The target is very short patch repair endonuclease from Pseudomonadota, an enzyme that nicks DNA at T:G mismatches. The site lies near its N-terminus, on arginine-rich helices and their neighboring loops.

Target sequence: MADTVSPEVRSRMMAANRRRDTGPELLVRRHLHARGLRFRLDVRKLPGSPDLVLARHRAAIFVHGCYWHRHQGCRFATTPKSNQAFWTTKFARNVERDERAIATLLHMGWRVGVVWECALKKDNRDASLSALVAWVHGNSDRTDIPARAPG

Starting design, a 94-residue minibinder: SSPELKRDLSKAKTQKEISKVIAKFLEELTEDDFVELYDAMYEGAVEAGNDELADMVMKNPAQAILDMLAGKLSPKNFSDLASIITPFLIRKLQ

In silico complex, binder last:
Amino acid sequence: MADTVSPEVRSRMMAANRRRDTGPELLVRRHLHARGLRFRLDVRKLPGSPDLVLARHRAAIFVHGCYWHRHQGCRFATTPKSNQAFWTTKFARNVERDERAIATLLHMGWRVGVVWECALKKDNRDASLSALVAWVHGNSDRTDIPARAPG
Amino acid sequence: SSPELKRDLSKAKTQKEISKVIAKFLEELTEDDFVELYDAMYEGAVEAGNDELADMVMKNPAQAILDMLAGKLSPKNFSDLASIITPFLIRKLQ
């Protein structure tokens, strides 16, 4: 009989595993890993705490929820109809924080990619993740996925 | 506690003994702690250059721990994974 943990701890272990399996970040992690890319996940020392860091490629990747990070032009970045002053201030603060973090990372010599969660919906997922992999292997300093509209 | 963990590890000489110590202190982790541990396990496997372990952890980190405790991992994978988990436990249980 090999050493095991109690049923209570096993349950907590399995619950934690399930919490990880449902996130859009995990879709990105699994795709990059499957293509031979390796990354760090505990990156709180970098501005904005990127979700993934590929040190070999000097690339920092954010996986942004469209609502909270205010994805411009996105159907999912709706605005609440009530308490508009509160939400306007909160959203502006989020955008400013994100912009500062990205600018700082770029000045530090990091390449920065933003993957919007709408790009990870089933219909778009494969194309979006392929574009992300291509960007990682390229030399461009900055990408949004999906790409920003011209103008 | 962290001092107790360090004492128990200093006495453990075999893979089985180390597994018993690890299992004992995993009992103290919350669900949130396990989420953090799973991320640390992936990063640690990558830093060790252990692609086999990185694949295991990416696929199912909970199962990787259970396999370690059950004696199912190679000596290298056991050593690499134990070397990631023990510092995490020491830090978390201060």

All structures and effects described here come from computer prediction, and none has been confirmed by experiment. Each candidate makes one substitution in the binder and is compared with the working design, the best so far.

After M58→A, in helix 4, the predicted affinity is much lower. Methionine lies against the target's R29, R30, H33 and F39, whereas alanine has only a backbone hydrogen bond to target R20. The binder shifts, and its D39 loses a salt bridge to target R29, suggesting that the long side chain helps seat the interface.

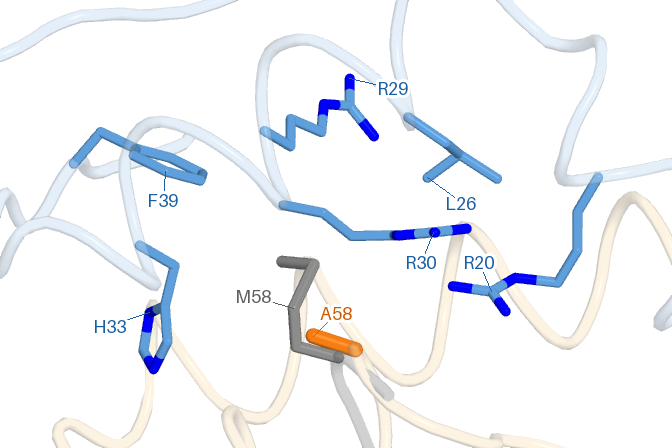
M58→A near target R29, R30, H33 and F39, with the old side chain gray, the new one orange and target residues blue. Here and below, any dashes link polar atoms that lie close in one sampled model; the text follows the consensus of the predictions, so the two can differ.

In the model, E31→W renders the binder less sticky. Tryptophan keeps this helix 3 position against the target's A15, A16 and R19 and adds a hydrogen bond to the A15 backbone. It forfeits the salt bridge to R19, however, which probably matters more.

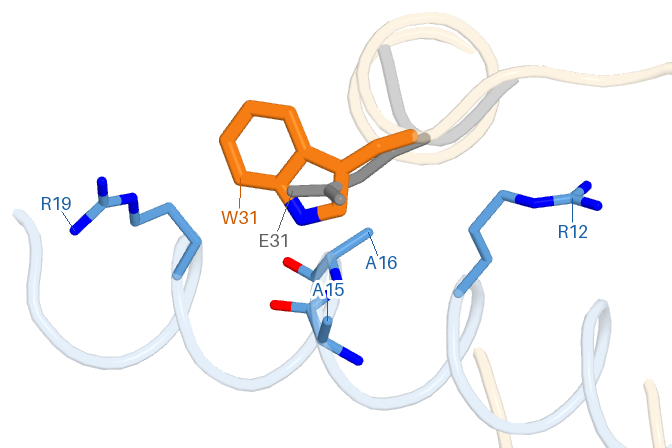
E31→W beside target A15, A16 and R19.

With L26→V, in helix 2, predicted binding stays about level. Leucine rests on the target's V5, while the shorter valine only grazes V5 and V9. Binder D55 gains a salt bridge to target R38, with no net benefit.

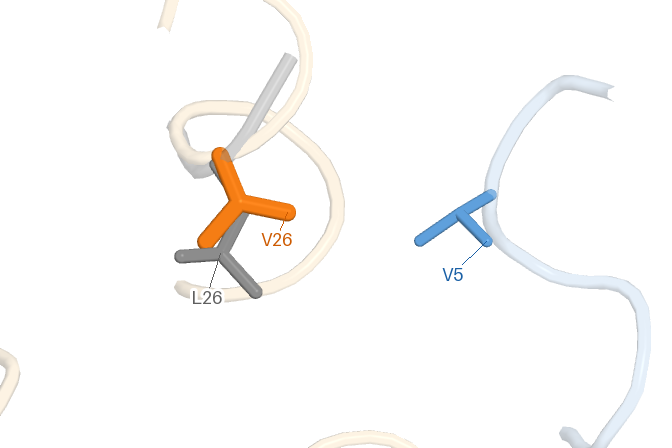
L26→V beside target V5.

After A23→V, also in helix 2, the computed affinity is essentially the same. Valine turns a glancing contact with the target's T4 and V5 into closer packing, but binder L26 and E27 lose their packing on target V5 and S6. One contact seems to be traded for another.

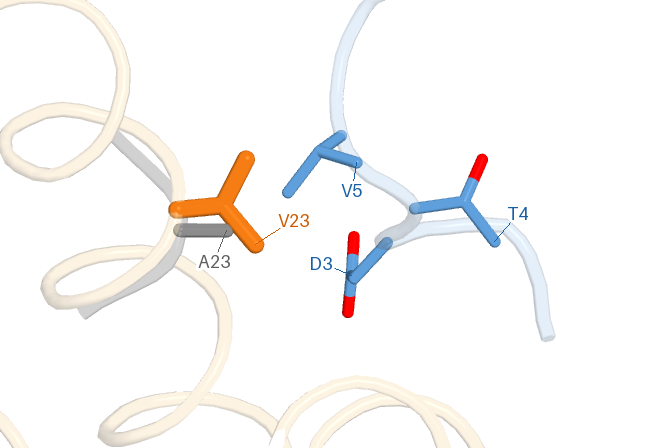
A23→V near target D3, T4 and V5.

M58→H is predicted to render the binder less sticky. Like alanine, histidine makes a backbone hydrogen bond to target R20 and gives up methionine's packing, while binder Y42 stops packing on target H33. A rigid, polar ring appears to be a poor replacement for a flexible, nonpolar chain.

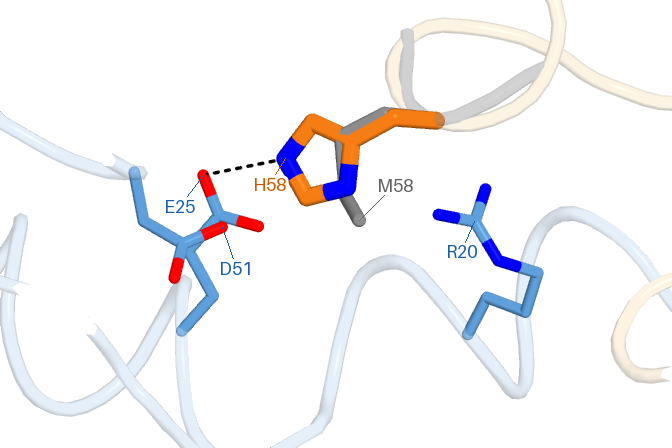
M58→H near target R20 and E25, with the old binder laid onto the new pose.

With D51→E, in helix 4, modelled binding stays put. Both acids form a salt bridge with the target's R38, whose flexible side chain presumably accommodates either length.

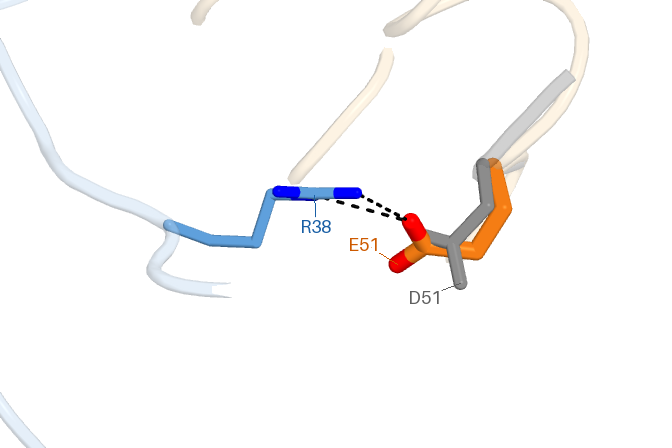
D51→E beside target R38.

After M58→L, the expected affinity is lower. Leucine preserves the packing on target R30 and H33 but loses R29 and F39. Being nonpolar is evidently not enough here, and methionine's unbranched reach may be what lets it span the patch. The working design keeps M58.

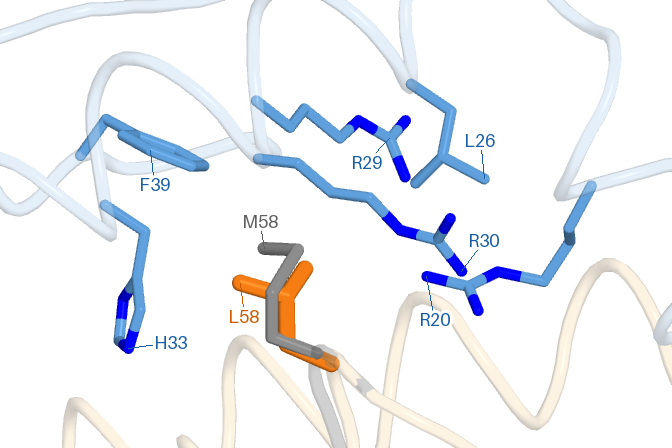
M58→L near target R29, R30, H33 and F39.

In the prediction, Y38→L, in helix 3, leaves the binder less sticky. Leucine still lies against the target's A16, N17 and R20, but cannot supply tyrosine's hydrogen bond to the backbone of target M13. The loss of that bond, of the broad aromatic face, or of both may account for the decline.

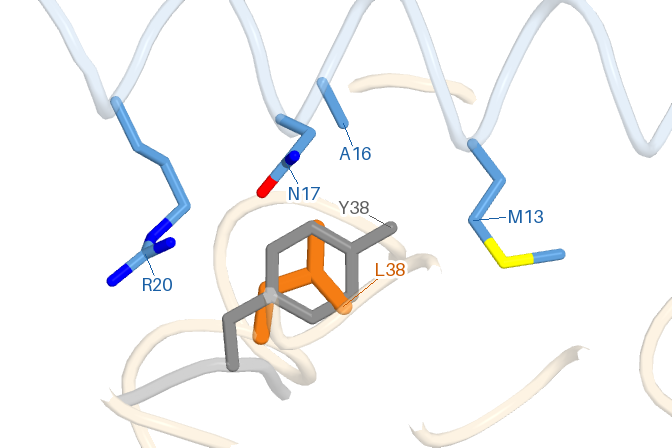
Y38→L among target M13, A16, N17 and R20.

With A54→M, in helix 4, predicted binding goes down. Alanine only brushes the target's H33, whereas methionine presses against both H33 and R38. The added contact does not explain the decline, though crowding is a possibility.

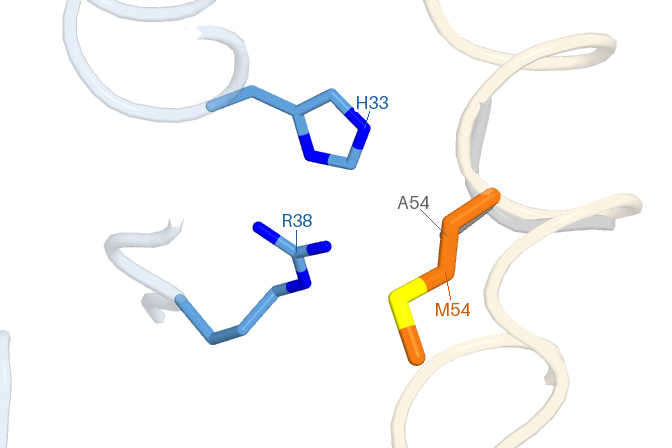
A54→M beside target H33 and R38.

After E27→P, in helix 2, the modelled affinity is about the same. Proline gives up glutamate's hydrogen bonds and packing with the target's S6, while retaining contact with V9 and a backbone hydrogen bond to R12. The bonds to S6 appear dispensable, perhaps because water competes well for such polar groups.

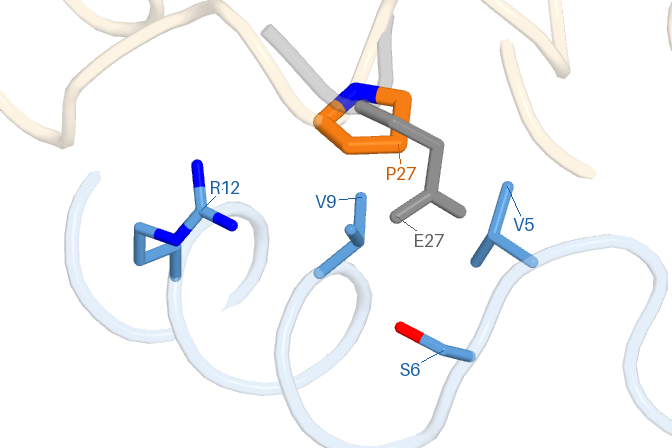
E27→P near target S6, V9 and R12.

S79→Q, in helix 6, renders the binder stickier in the model. Neither residue has a lasting contact with the target, and the only other difference is that binder L26 stops packing on target V5, so the contacts do not explain the gain. Glutamine generally favors helices more than serine does and might steady the fold. This candidate becomes the working design, and Q79 is carried forward.

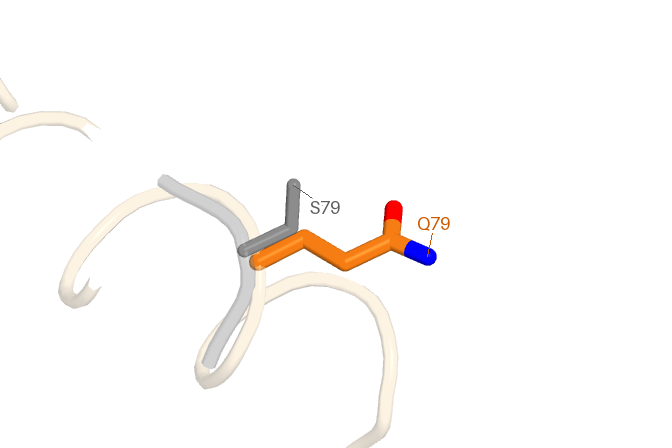
S79→Q, with no target residue close enough to be drawn.

With Y42→R, in helix 3, computed binding goes down steeply. Tyrosine hydrogen-bonds to the target's H33 and packs against H33 and F39, while arginine finds no stable partner. The binder shifts, and its D39 loses target R29 and L41. The missing ring and a positive charge facing an arginine-rich surface are both plausible causes.

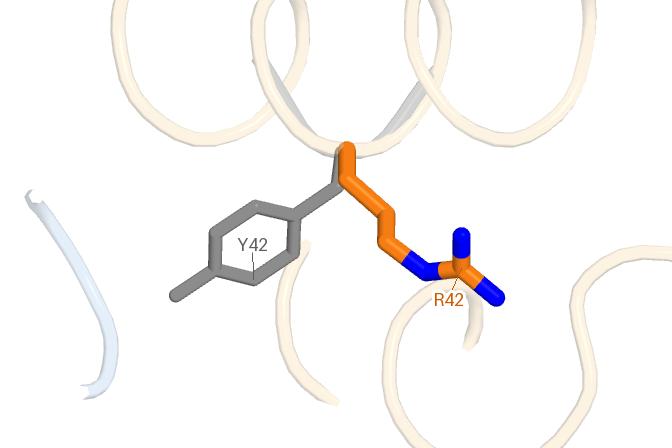
Y42→R, with the old binder laid onto the new pose and no target residue close enough to be drawn.

After D55→W, in helix 4, the predicted affinity is much lower. Tryptophan replaces a hydrogen bond to the target's H33 with packing on R30 and H33, and the salt bridge from binder D39 to target R29 disappears. A small acid seems to suit this basic surface far better than a bulky ring.

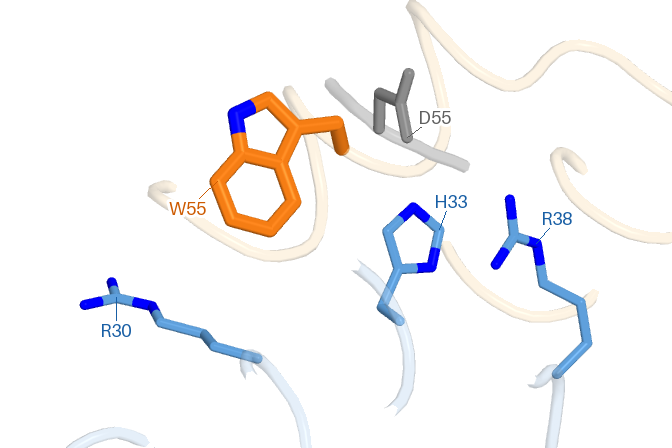
D55→W near target R30, H33 and R38.

P61→L, in helix 5, is expected to render the binder far less sticky. Proline sits against the target's N17, but with leucine no reliable bound arrangement emerges, so its contacts cannot be described. Proline may shape the start of this helix or fit a space too tight for leucine.

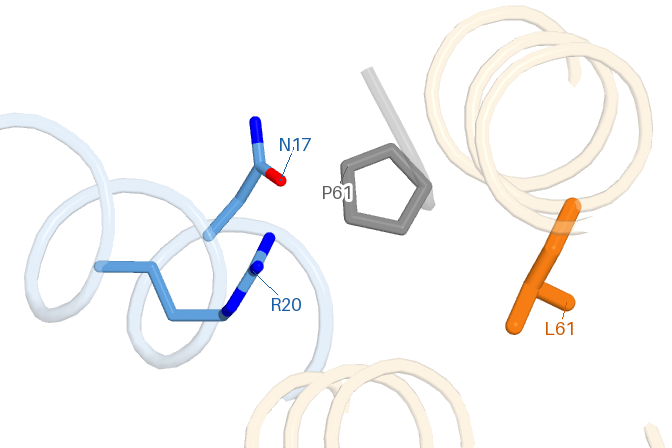
P61→L near target N17 and R20, with the variant laid onto the earlier design's pose.

With V57→F, in helix 4, predicted binding hardly moves. Both side chains only skim the target's R20, so the larger ring adds little. Binder M58 gains a backbone hydrogen bond to target R30, while binder P61 loses its packing on target N17.

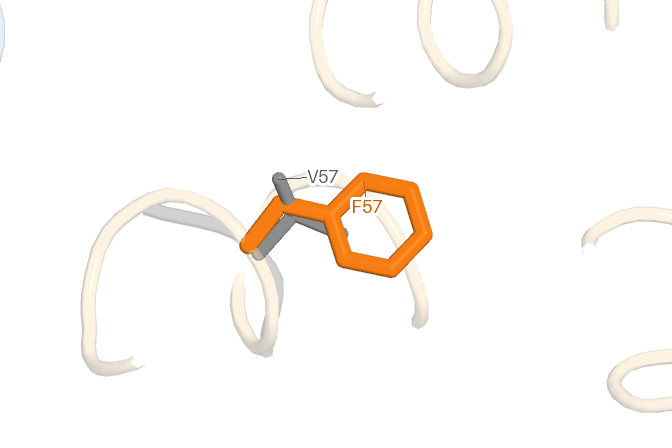
V57→F, with no target residue close enough to be drawn.

After L66→M, in helix 5, the computed affinity is much the same. Methionine keeps leucine's contact with the target's M13 and exchanges R10 for V5. Either nonpolar chain appears able to cover M13, and the working design retains leucine.

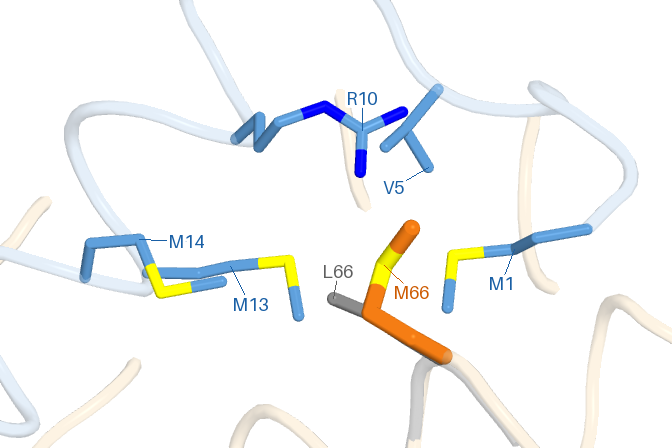
L66→M near target V5, R10 and M13.

In the model, Y38→W renders the binder stickier. Tryptophan keeps the packing on target A16 and R20, extends it to M13, and hydrogen-bonds to N17 in place of the M13 backbone. Binder E43 and A62 lose packing on target R40 and N17, respectively. Together with the leucine result, this suggests that the position favors a broad aromatic ring able to donate a hydrogen bond. W38 is carried forward.

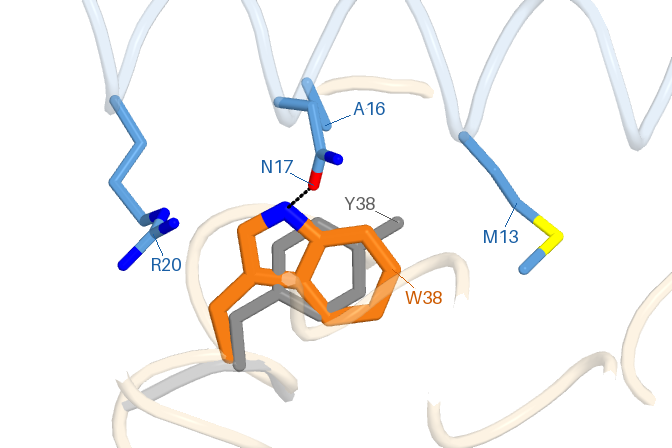
Y38→W among target M13, A16, N17 and R20.

The best design overall combines S79→Q and Y38→W. It is predicted to bind far better than the starting design, and its interface is modelled with confidence.

Final design: SSPELKRDLSKAKTQKEISKVIAKFLEELTEDDFVELWDAMYEGAVEAGNDELADMVMKNPAQAILDMLAGKLSPKNFQDLASIITPFLIRKLQ

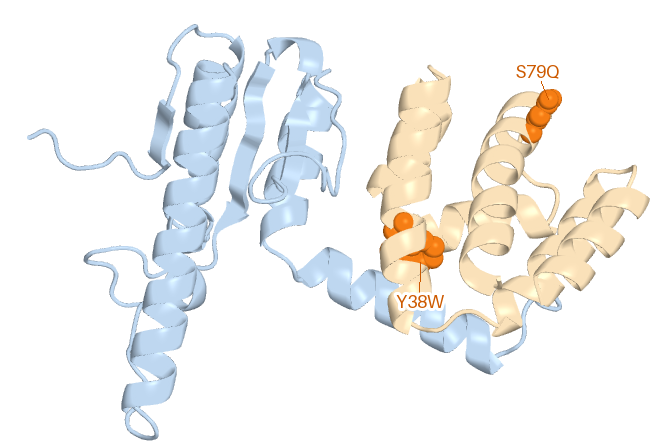
The whole final complex, with the target pale blue, the binder pale orange and the side chains that differ from the start as orange spheres.

For this target, the predictions favor an interface carried by binder helices 3 and 4 and the start of helix 5. Binder position 38 does best with tryptophan against the target's M13, A16, N17 and R20. Around target H33 and F39, the preferred binder residues are tyrosine at 42 and methionine at 58, with aspartate at 55 bonding to H33. Proline is favored at binder position 61, and glutamine at 79 helps for reasons that remain uncertain.

The favored designs also meet the target's arginines with acids: binder E31 pairs with target R19, binder D39 with target R29, and either acid at binder position 51 with target R38. Binder positions 23, 26, 27, 57 and 66 tolerate the substitutions tried, without gain. The predictions argue against trading the acids at binder positions 31 and 55 for bulky rings, enlarging 54, placing a positive charge at 42, or giving up the aromatic ring at 38, the methionine at 58 or the proline at 61.